The starting design was a 64-residue minibinder that laid two helices and their connecting loop against its target, a single-stranded DNA-binding protein. All structures and binding effects described here were predicted by computation, and none was measured.

Target sequence: MTAVKGLDAILSGGTQFITFEDGKPLTLLFIDWYDDLVGIREHYESTLNPKYVRCPGKDVCPLCAANPGKYPGFKIKFRVFDPKDQKVKFVSLAKTHIQKLNTEFNLEEIDPTKNFVTIYRSGKGASDTSYSARAYRPNGQDKPELQIPNFDEMGIEVPSLEEQITPHTPEAIQGFMDALLAGAAQQQEQFQQMQQQQEQFQQGQYQQQQGQFPPQGQQFQQQGQFQQQNGFPPANQDQQGQTSGRKLPF

Starting binder sequence: SAMLVIKRIIYYYKTGSFRKFTKKQNKQIANLILHFLRTEPLTKQQEKDLKDAHAQVMRIIAQM

Predicted starting complex, target first:
Amino acid sequence: MTAVKGLDAILSGGTQFITFEDGKPLTLLFIDWYDDLVGIREHYESTLNPKYVRCPGKDVCPLCAANPGKYPGFKIKFRVFDPKDQKVKFVSLAKTHIQKLNTEFNLEEIDPTKNFVTIYRSGKGASDTSYSARAYRPNGQDKPELQIPNFDEMGIEVPSLEEQITPHTPEAIQGFMDALLAGAAQQQEQFQQMQQQQEQFQQGQYQQQQGQFPPQGQQFQQQGQFQQQNGFPPANQDQQGQTSGRKLPF
Amino acid sequence: SAMLVIKRIIYYYKTGSFRKFTKKQNKQIANLILHFLRTEPLTKQQEKDLKDAHAQVMRIIAQM
Repeated sequence: MTAVKGLDAILSGGTQFITFEDGKPLTLLFIDWYDDLVGIREHYESTLNPKYVRCPGKDVCPLCAANPGKYPGFKIKFRVFDPKDQKVKFVSLAKTHIQKLNTEFNLEEIDPTKNFVTIYRSGKGASDTSYSARAYRPNGQDKPELQIPNFDEMGIEVPSLEEQITPHTPEAIQGFMDALLAGAAQQQEQFQQMQQQQEQFQQGQYQQQQGQFPPQGQQFQQQGQFQQQNGFPPANQDQQGQTSGRKLPF
Repeated sequence: SAMLVIKRIIYYYKTGSFRKFTKKQNKQIANLILHFLRTEPLTKQQEKDLKDAHAQVMRIIAQM
């Protein structure tokens, strides 16, 4: 079995997605295009795991029911071959981005399934995204010839789109939302425990500083530590009920 | 995003479904409900539902 390389691949379970980024052109061969494109409604929720949830339909989807004014976006799913990594990867794009890419392929007279294409994205998605595309043309120097692969002969896996276009079940989505609740509750507990430790550290620091003033010339020492000393009033704190008022130990 | 979690808590309260969580998880959920009651801008109905949800979770914890 071949080891999975790279953090994104490890976290995604071996499935890799391409992202087009401003200023980072990508050279790709499209496996699916035009008649082979498939679309699905997909929620994005940054606090869920997975963050992208394929919607099973408004009438049965727990996420639609939880936020009825927020519609899942329509995402087009397809496969590309990345010659840099020698792997087939998935792409998920909004309909408008697909329309822009199709316009570029038509203007440049490119069939992206029969030619490697270099795709340039400009814009950060806030209000203004454009694409340009050019057929990849080797030059014998910094642009080597790229071979259209025979995937079977090269042992390159071509994963099915079926999982990427199959909606999550309502039960799975309920499970994702259950995990969100449990995780949020655990994180809040951890945050409160961390704040309590910081408050105890600050109280111990103040008490140690008060107790370490040499009382009329007794200084040494250290430390012994011991000391804690112990008496230290300290520090401890414990007197406590945690009321906001009081004093020092708690 | 806090609102999605709040709506989920209220859903579990109304369906009586907190028993699917462990005792430890329900203690954490009870603490989270109290946090939301102190920190989030809630409608009067949401505030009532969260208080009732907290009471229900505490009864379930006591039975576990």

Most of the site lay along a helical stretch of the target from Gln174 to Gln192. The binder's Val5, Ile9, Tyr12, Phe21 and Ile29 gathered around the target's Leu181, while the binder's Arg8 and Lys20 formed salt bridges with the target's Asp178. The first helix also reached a neighbouring target patch that included Glu45, Leu63 and Ala66. On the second helix, Gln28, Asn31 and His35 hydrogen-bonded to the target's Glu189, Gln192 and Gln188, respectively.

Each candidate was compared with its parent, the best design up to that point.

## Candidate 1: position 25

Leucine in place of Gln25 was predicted to weaken binding greatly. The glutamine, on the binder's second helix, had only grazed the target's Ala182, and the variant could not be placed reliably on the target. So slight a contact does not explain so large a loss. The starting design remained the parent.

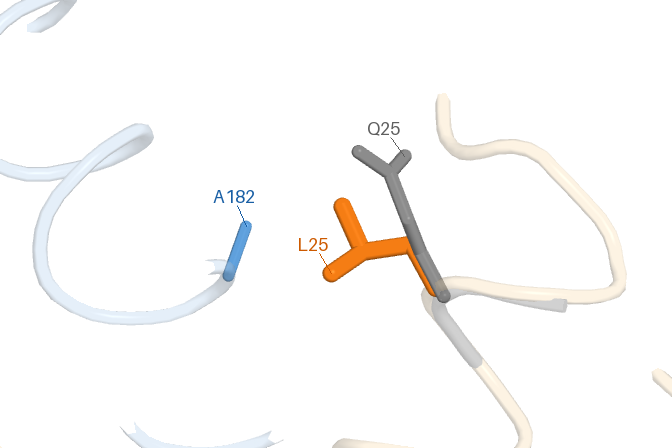
Leucine in place of Gln25, overlaid on the parent's pose near the target's Ala182, with the old side chain gray, the new one orange and target residues blue. These views use one predicted model apiece and draw its polar contacts as dashes; the discussion ignores those that don't recur across predictions.

## Candidate 2: position 28

With isoleucine in place of Gln28, the binder was predicted to bind far worse, and the mutation was dropped. The glutamine had lain against the target's Ala185, Gln186 and Glu189, hydrogen-bonding to the last. The variant had no dependable pose, but isoleucine cannot offer that bond, which suggests that the position needs a polar tip.

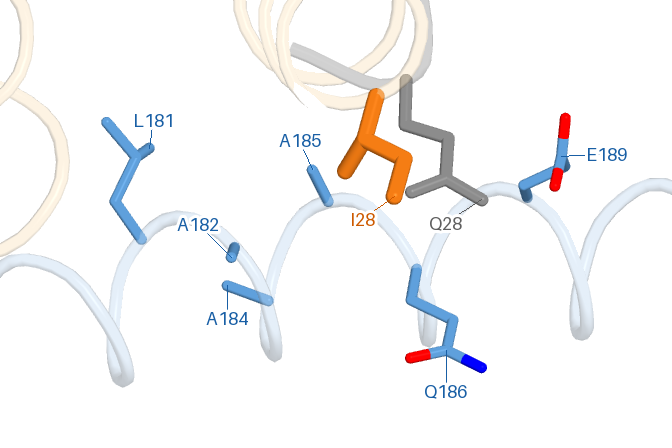
Isoleucine in place of Gln28, overlaid on the parent's pose beside the target's Ala185, Gln186 and Glu189.

## Candidate 3: positions 9 and 29

Serine in place of Ile9, together with methionine in place of Ile29, was predicted to weaken binding severely. The two isoleucines, one from each helix, had both pressed against the target's Leu181, and no trustworthy pose emerged without them. Small, polar serine would cover a leucine poorly, though neither mutation can be blamed individually. Both were discarded.

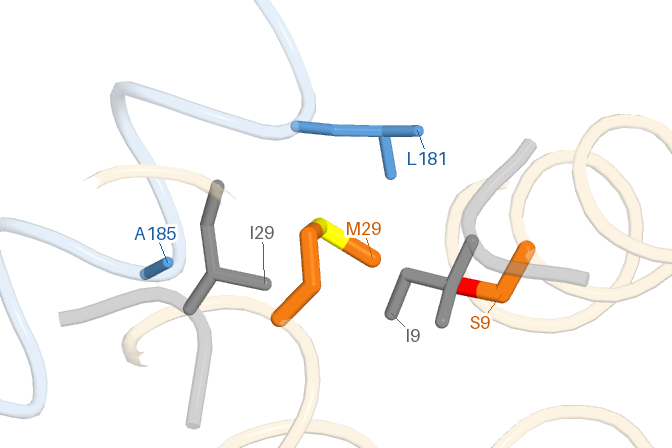
Serine in place of Ile9 and methionine in place of Ile29, with the target's Leu181 and Ala185.

## Candidate 4: position 5

Isoleucine in place of Val5 was predicted to strengthen binding, and this candidate became the parent. The valine, on the first helix, had touched the target's Leu180, Leu181 and Ala184. The pose shifted, and the isoleucine held steadily only to Leu180. Its extra carbon may have seated the helix better on this hydrophobic surface, but the contacts alone do not account for the gain.

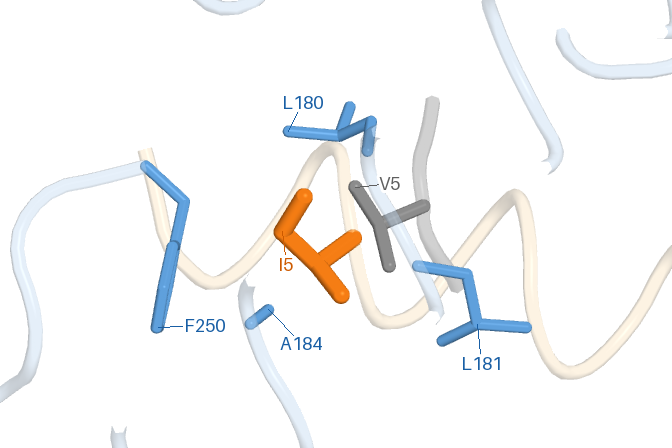
Isoleucine in place of Val5, with the target's Leu180, Leu181 and Ala184.

## Candidate 5: position 35

Lysine in place of His35 was predicted to make the binder bind much worse. The histidine, on the second helix, had rested against the target's Gln188 and hydrogen-bonded to it. The variant's placement was too uncertain to show what the lysine did instead, so the cause stayed unclear. The parent was retained.

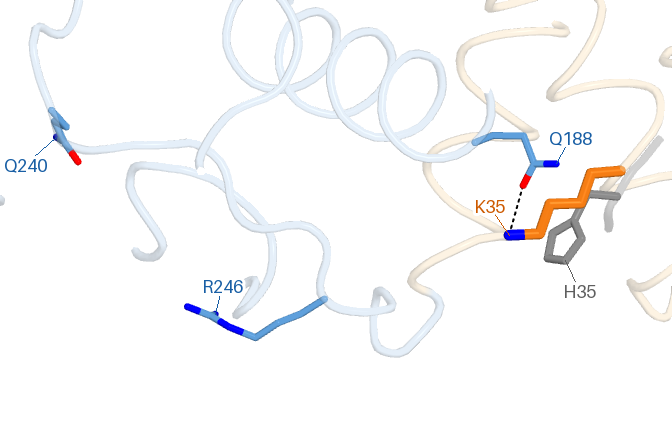
Lysine in place of His35, with the target's Gln188, Gln240 and Arg246.

## Candidate 6: position 32

Phenylalanine in place of Leu32 was predicted to weaken binding sharply and was not kept. The leucine had fitted against the target's Ala184, Ala185 and Gln188, whereas the variant found no convincing pose. Alanines let two helices approach closely, and a rigid aromatic ring was probably too bulky for that space.

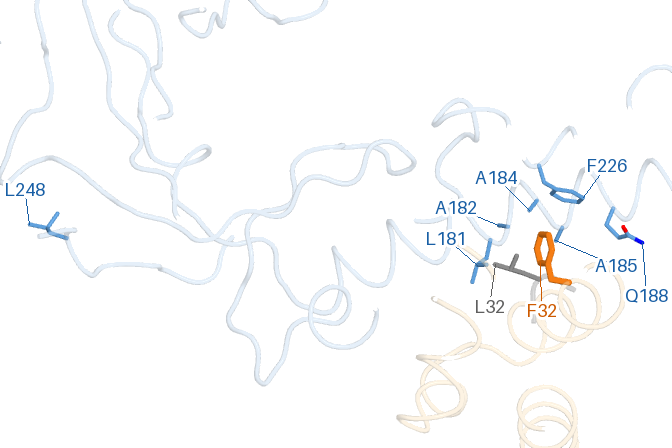
Phenylalanine in place of Leu32, with the target's Ala184, Ala185 and Gln188.

## Candidate 7: position 11

The candidate with asparagine in place of Tyr11 was predicted to bind worse. In the parent, this first-helix tyrosine spanned the target's Ala65, Ala66 and Met177, linking the two parts of the site. Asparagine made no lasting contact, presumably being too short and polar to cover that nonpolar surface. The tyrosine stayed.

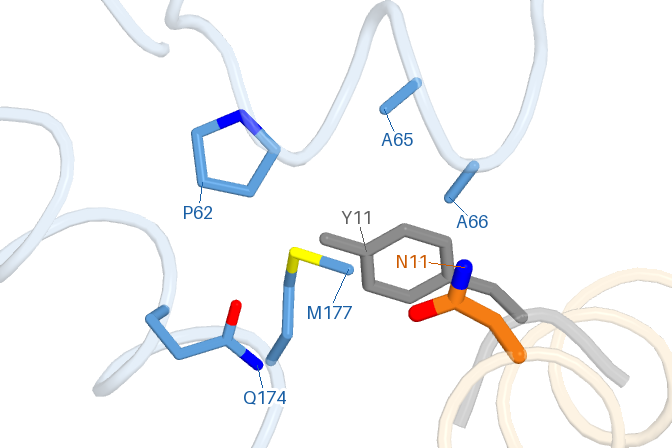
Asparagine in place of Tyr11, with the target's Ala65, Ala66 and Met177.

## Candidate 8: positions 26 and 38

Leucine in place of Asn26 and phenylalanine in place of Arg38 were together predicted to strengthen binding, and both were carried forward. Of these second-helix residues, Asn26 had no regular target contact and Arg38 only brushed the target's Gln192. Neither replacement engaged the target steadily, although the binder's Tyr11 gained a hydrogen bond to the target's Gln174. The benefit may have been indirect, and it cannot be assigned to either mutation.

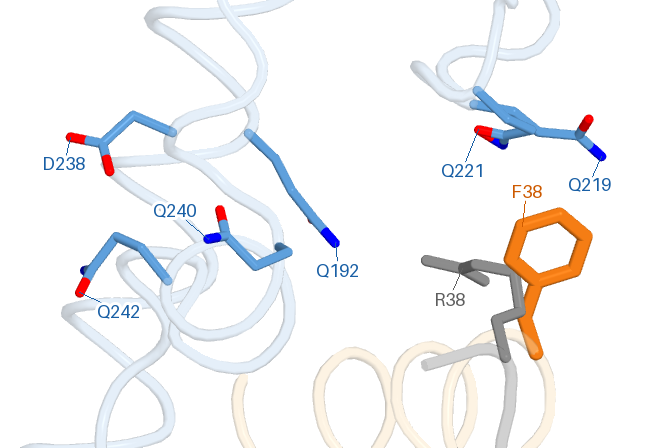
Phenylalanine in place of Arg38, with target residues including Gln192, Gln219 and Gln221.

## Candidate 9: position 35

Lysine in place of His35, now on the updated parent, was predicted to leave binding about the same and was not adopted. Lysine still lay against the target's Gln188 but lacked the histidine's hydrogen bond to it and its contact with the target's Leu248. The binder's Asn31 lost its bond to the target's Gln192, while the binder's Leu4 gained contact with the target's Glu45. The contrast with candidate 5 suggests that a mutation's effect can depend on the rest of the binder.

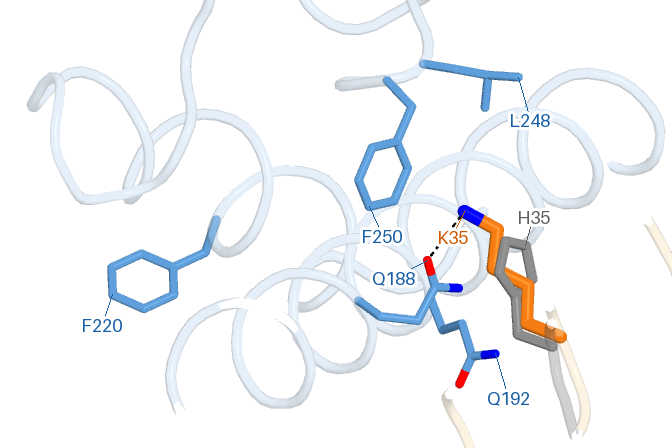
Lysine in place of His35, with the target's Gln188, Gln192 and Leu248.

## Candidate 10: position 28

Predicted binding hardly changed with lysine in place of Gln28, so the parent stood. Lysine kept the contacts with the target's Ala185, Gln186 and Glu189 and exchanged the hydrogen bond to Glu189 for a salt bridge. The binder's Ile5 also picked up the target's Ala184. Unlike isoleucine, lysine offers a long chain with a polar end, which apparently let it stand in for glutamine.

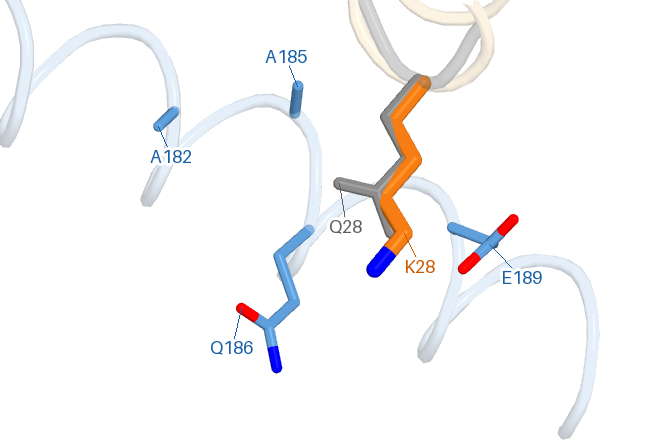
Lysine in place of Gln28, with the target's Ala185, Gln186 and Glu189.

## Candidate 11: positions 11 and 28

Tryptophan in place of Tyr11, combined with isoleucine in place of Gln28, was predicted to bind far worse, and neither was kept. Tyr11 had covered the target's Ala65, Ala66 and Met177 and bonded to its Gln174, while Gln28 had bonded to its Glu189. The variant could not be positioned with confidence. Isoleucine at 28 had already been very damaging alone on an earlier parent, so this result says little about tryptophan.

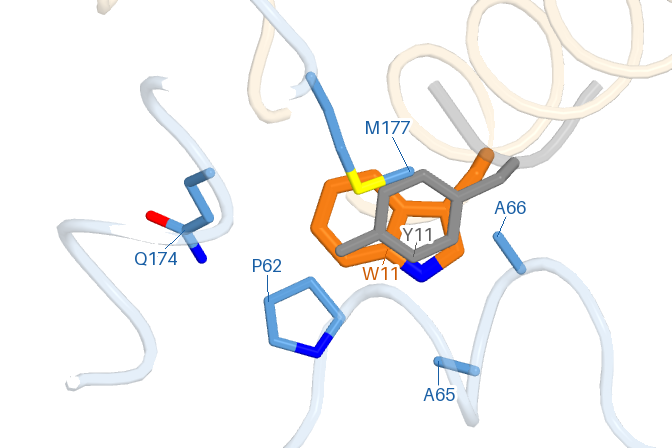
Tryptophan in place of Tyr11, with the target's Ala65, Ala66, Gln174 and Met177.

## Candidate 12: position 8

With isoleucine in place of Arg8, the binder was predicted to bind better, giving a new parent. By this stage the first-helix arginine formed its salt bridge with the target's Glu45 and leaned on the target's Met177. Isoleucine kept only the Met177 contact.

Nearby, the binder's Leu4 gained contact with Glu45, and both Leu4 and Ile5 with the target's Leu180. The binder's Tyr11 lost its bond to the target's Gln174, and Tyr12 its packing against the target's Asp178. A compact hydrophobic side chain probably suited the methionine and let the helix settle closer, outweighing the lost salt bridge.

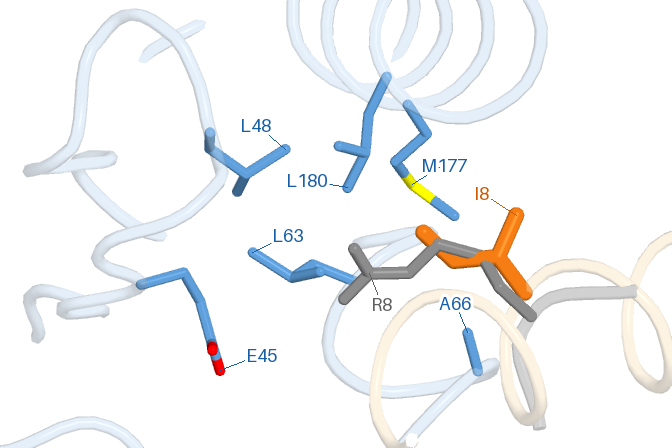
Isoleucine in place of Arg8, with the target's Glu45, Met177 and Leu180.

## Candidate 13: position 31

Serine in place of Asn31 was predicted to make little difference to binding and was not carried forward. Both side chains hydrogen-bonded from the second helix to the target's Gln192, so a small hydroxyl seemed able to do the amide's job.

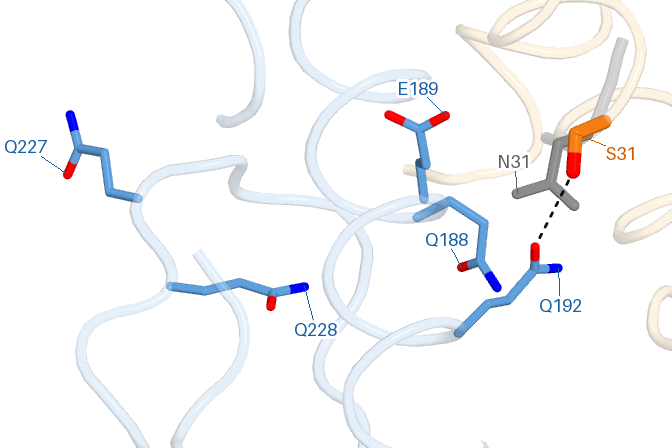
Serine in place of Asn31, with the target's Gln188, Glu189 and Gln192.

## Candidate 14: positions 19 and 35

Lysine in place of Arg19, with tyrosine in place of His35, was predicted to bind about as well as the parent, which was retained. Loop position 19 had no persistent target contact with either residue. Tyrosine stayed against the target's Gln188 without the histidine's hydrogen bond, again suggesting that this bond was dispensable in the later parents.

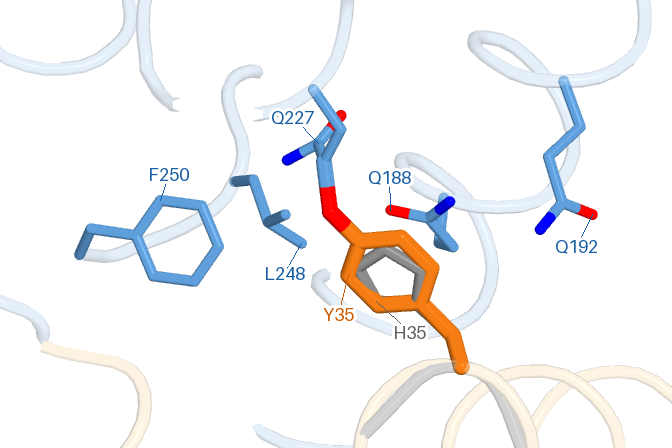
Tyrosine in place of His35, with the parent overlaid on the new pose near the target's Gln188 and Gln192.

## Candidate 15: positions 20 and 29

Glutamate in place of Lys20 and leucine in place of Ile29 left predicted binding essentially level, and neither was adopted. In the loop, glutamate lost the lysine's packing and salt bridge with the target's Asp178. Leucine kept the contact with the target's Leu181 and added Ala185.

Elsewhere, the binder's Ile8 reached Leu181, and its Tyr12 touched Asp178 and bonded to the backbone of the target's Gln174, while its Leu4 left the target's Leu180. Leucine plausibly preserved the hydrophobic cover that isoleucine had provided.

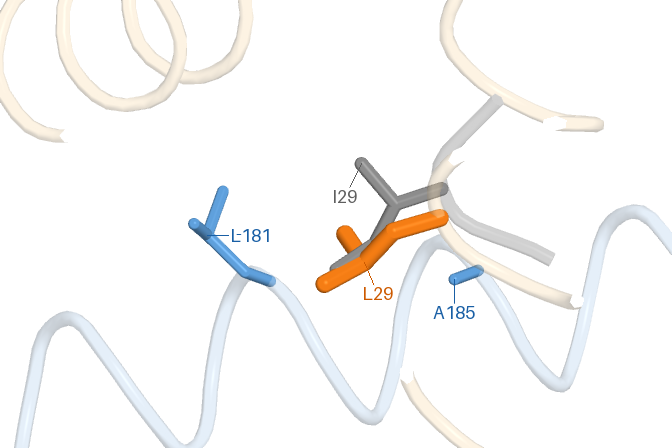
Leucine in place of Ile29, with the target's Leu181 and Ala185.

## Candidate 16: positions 28 and 35

Arginine in place of Gln28, paired with tyrosine in place of His35, was predicted neither to strengthen nor to weaken binding appreciably. Like lysine, arginine lay along the target's Ala185 and Gln186 and formed a salt bridge with Glu189. Tyrosine again touched the target's Gln188 without bonding to it. The added charge pairing brought no evident net benefit, and the parent was kept.

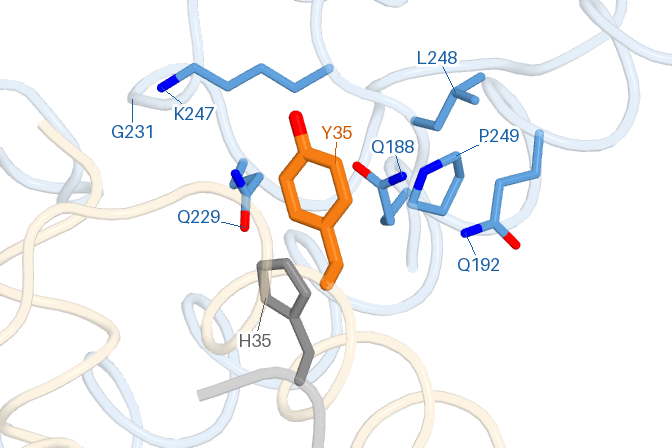
Tyrosine in place of His35, with the target's Gln188, Gln192 and Leu248.

## Candidate 17: position 20

Glutamate in place of Lys20, on its own, was predicted to leave binding roughly unchanged and was not kept. The salt bridge and packing with the target's Asp178 disappeared, and glutamate found no stable partner. The bridge apparently contributed little, as is common for ion pairs exposed to water.

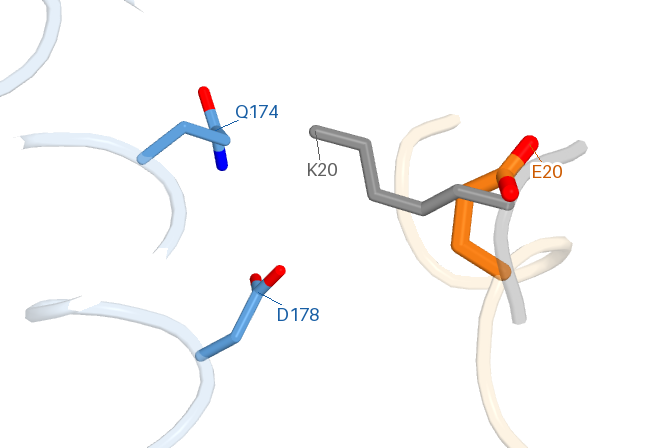
Glutamate in place of Lys20, with the target's Gln174 and Asp178.

## Candidate 18: position 1

Threonine in place of Ser1 had no clear effect on predicted binding, and the parent stayed. At the binder's N-terminus, both residues only skimmed the target's Thr47, leaving an extra methyl group little to do.

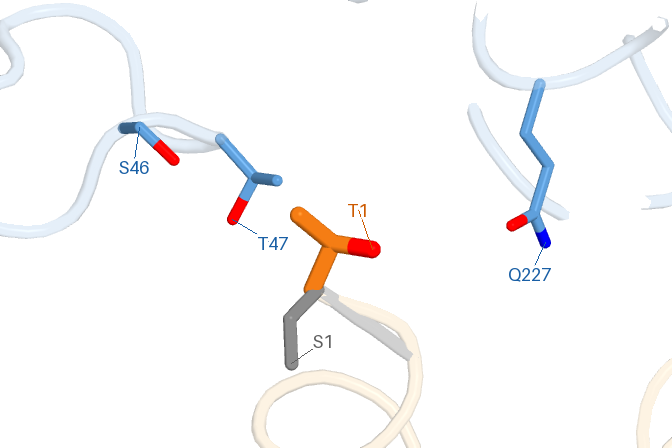
Threonine in place of Ser1, with the parent overlaid on the new pose near the target's Ser46 and Thr47.

## The best design and what the target favored

Candidate 12 was the best design overall. It carried isoleucine in place of both Val5 and Arg8, leucine in place of Asn26 and phenylalanine in place of Arg38. It was predicted to bind far better than the starting design, with a confidently modelled interface.

Final binder sequence: SAMLIIKIIIYYYKTGSFRKFTKKQLKQIANLILHFLFTEPLTKQQEKDLKDAHAQVMRIIAQM

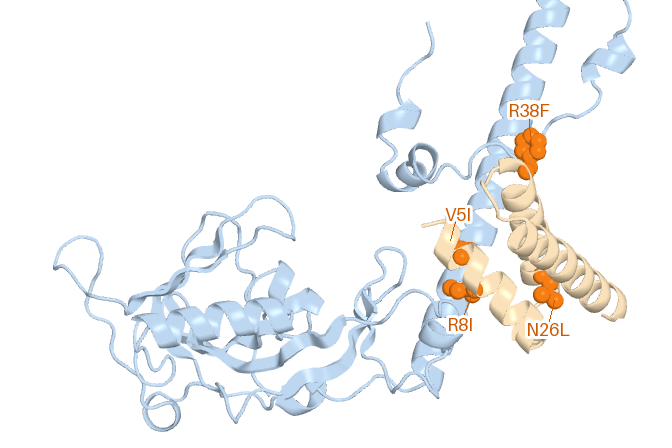
The final complex, with the target pale blue, the binder pale orange and the side chains that differ from the start as orange spheres.

The predictions favored a hydrophobic centre over the target's Met177, Leu180 and Leu181, supplied by the binder's Leu4, Ile5, Ile8, Ile9, Tyr12, Phe21 and Ile29. Isoleucine did better than valine at position 5 and arginine at position 8. Tyrosine at 11 suited the surface between the target's Ala65, Ala66 and Met177, and leucine at 32 suited the close approach to its Ala184 and Ala185. The hydrophobic pair at 26 and 38 helped without steady target contact.

Toward the edge, the predictions favored a long, polar-tipped side chain at binder position 28, facing the target's Glu189, where glutamine, lysine and arginine all served. Asparagine or serine sufficed at 31 and the salt bridge from 20 was optional. Histidine was the safer choice at 35, although later parents tolerated replacements.

The changes to avoid, according to the predictions, were leucine at 25, isoleucine at 28, phenylalanine at 32, asparagine at 11, and serine at 9 combined with methionine at 29.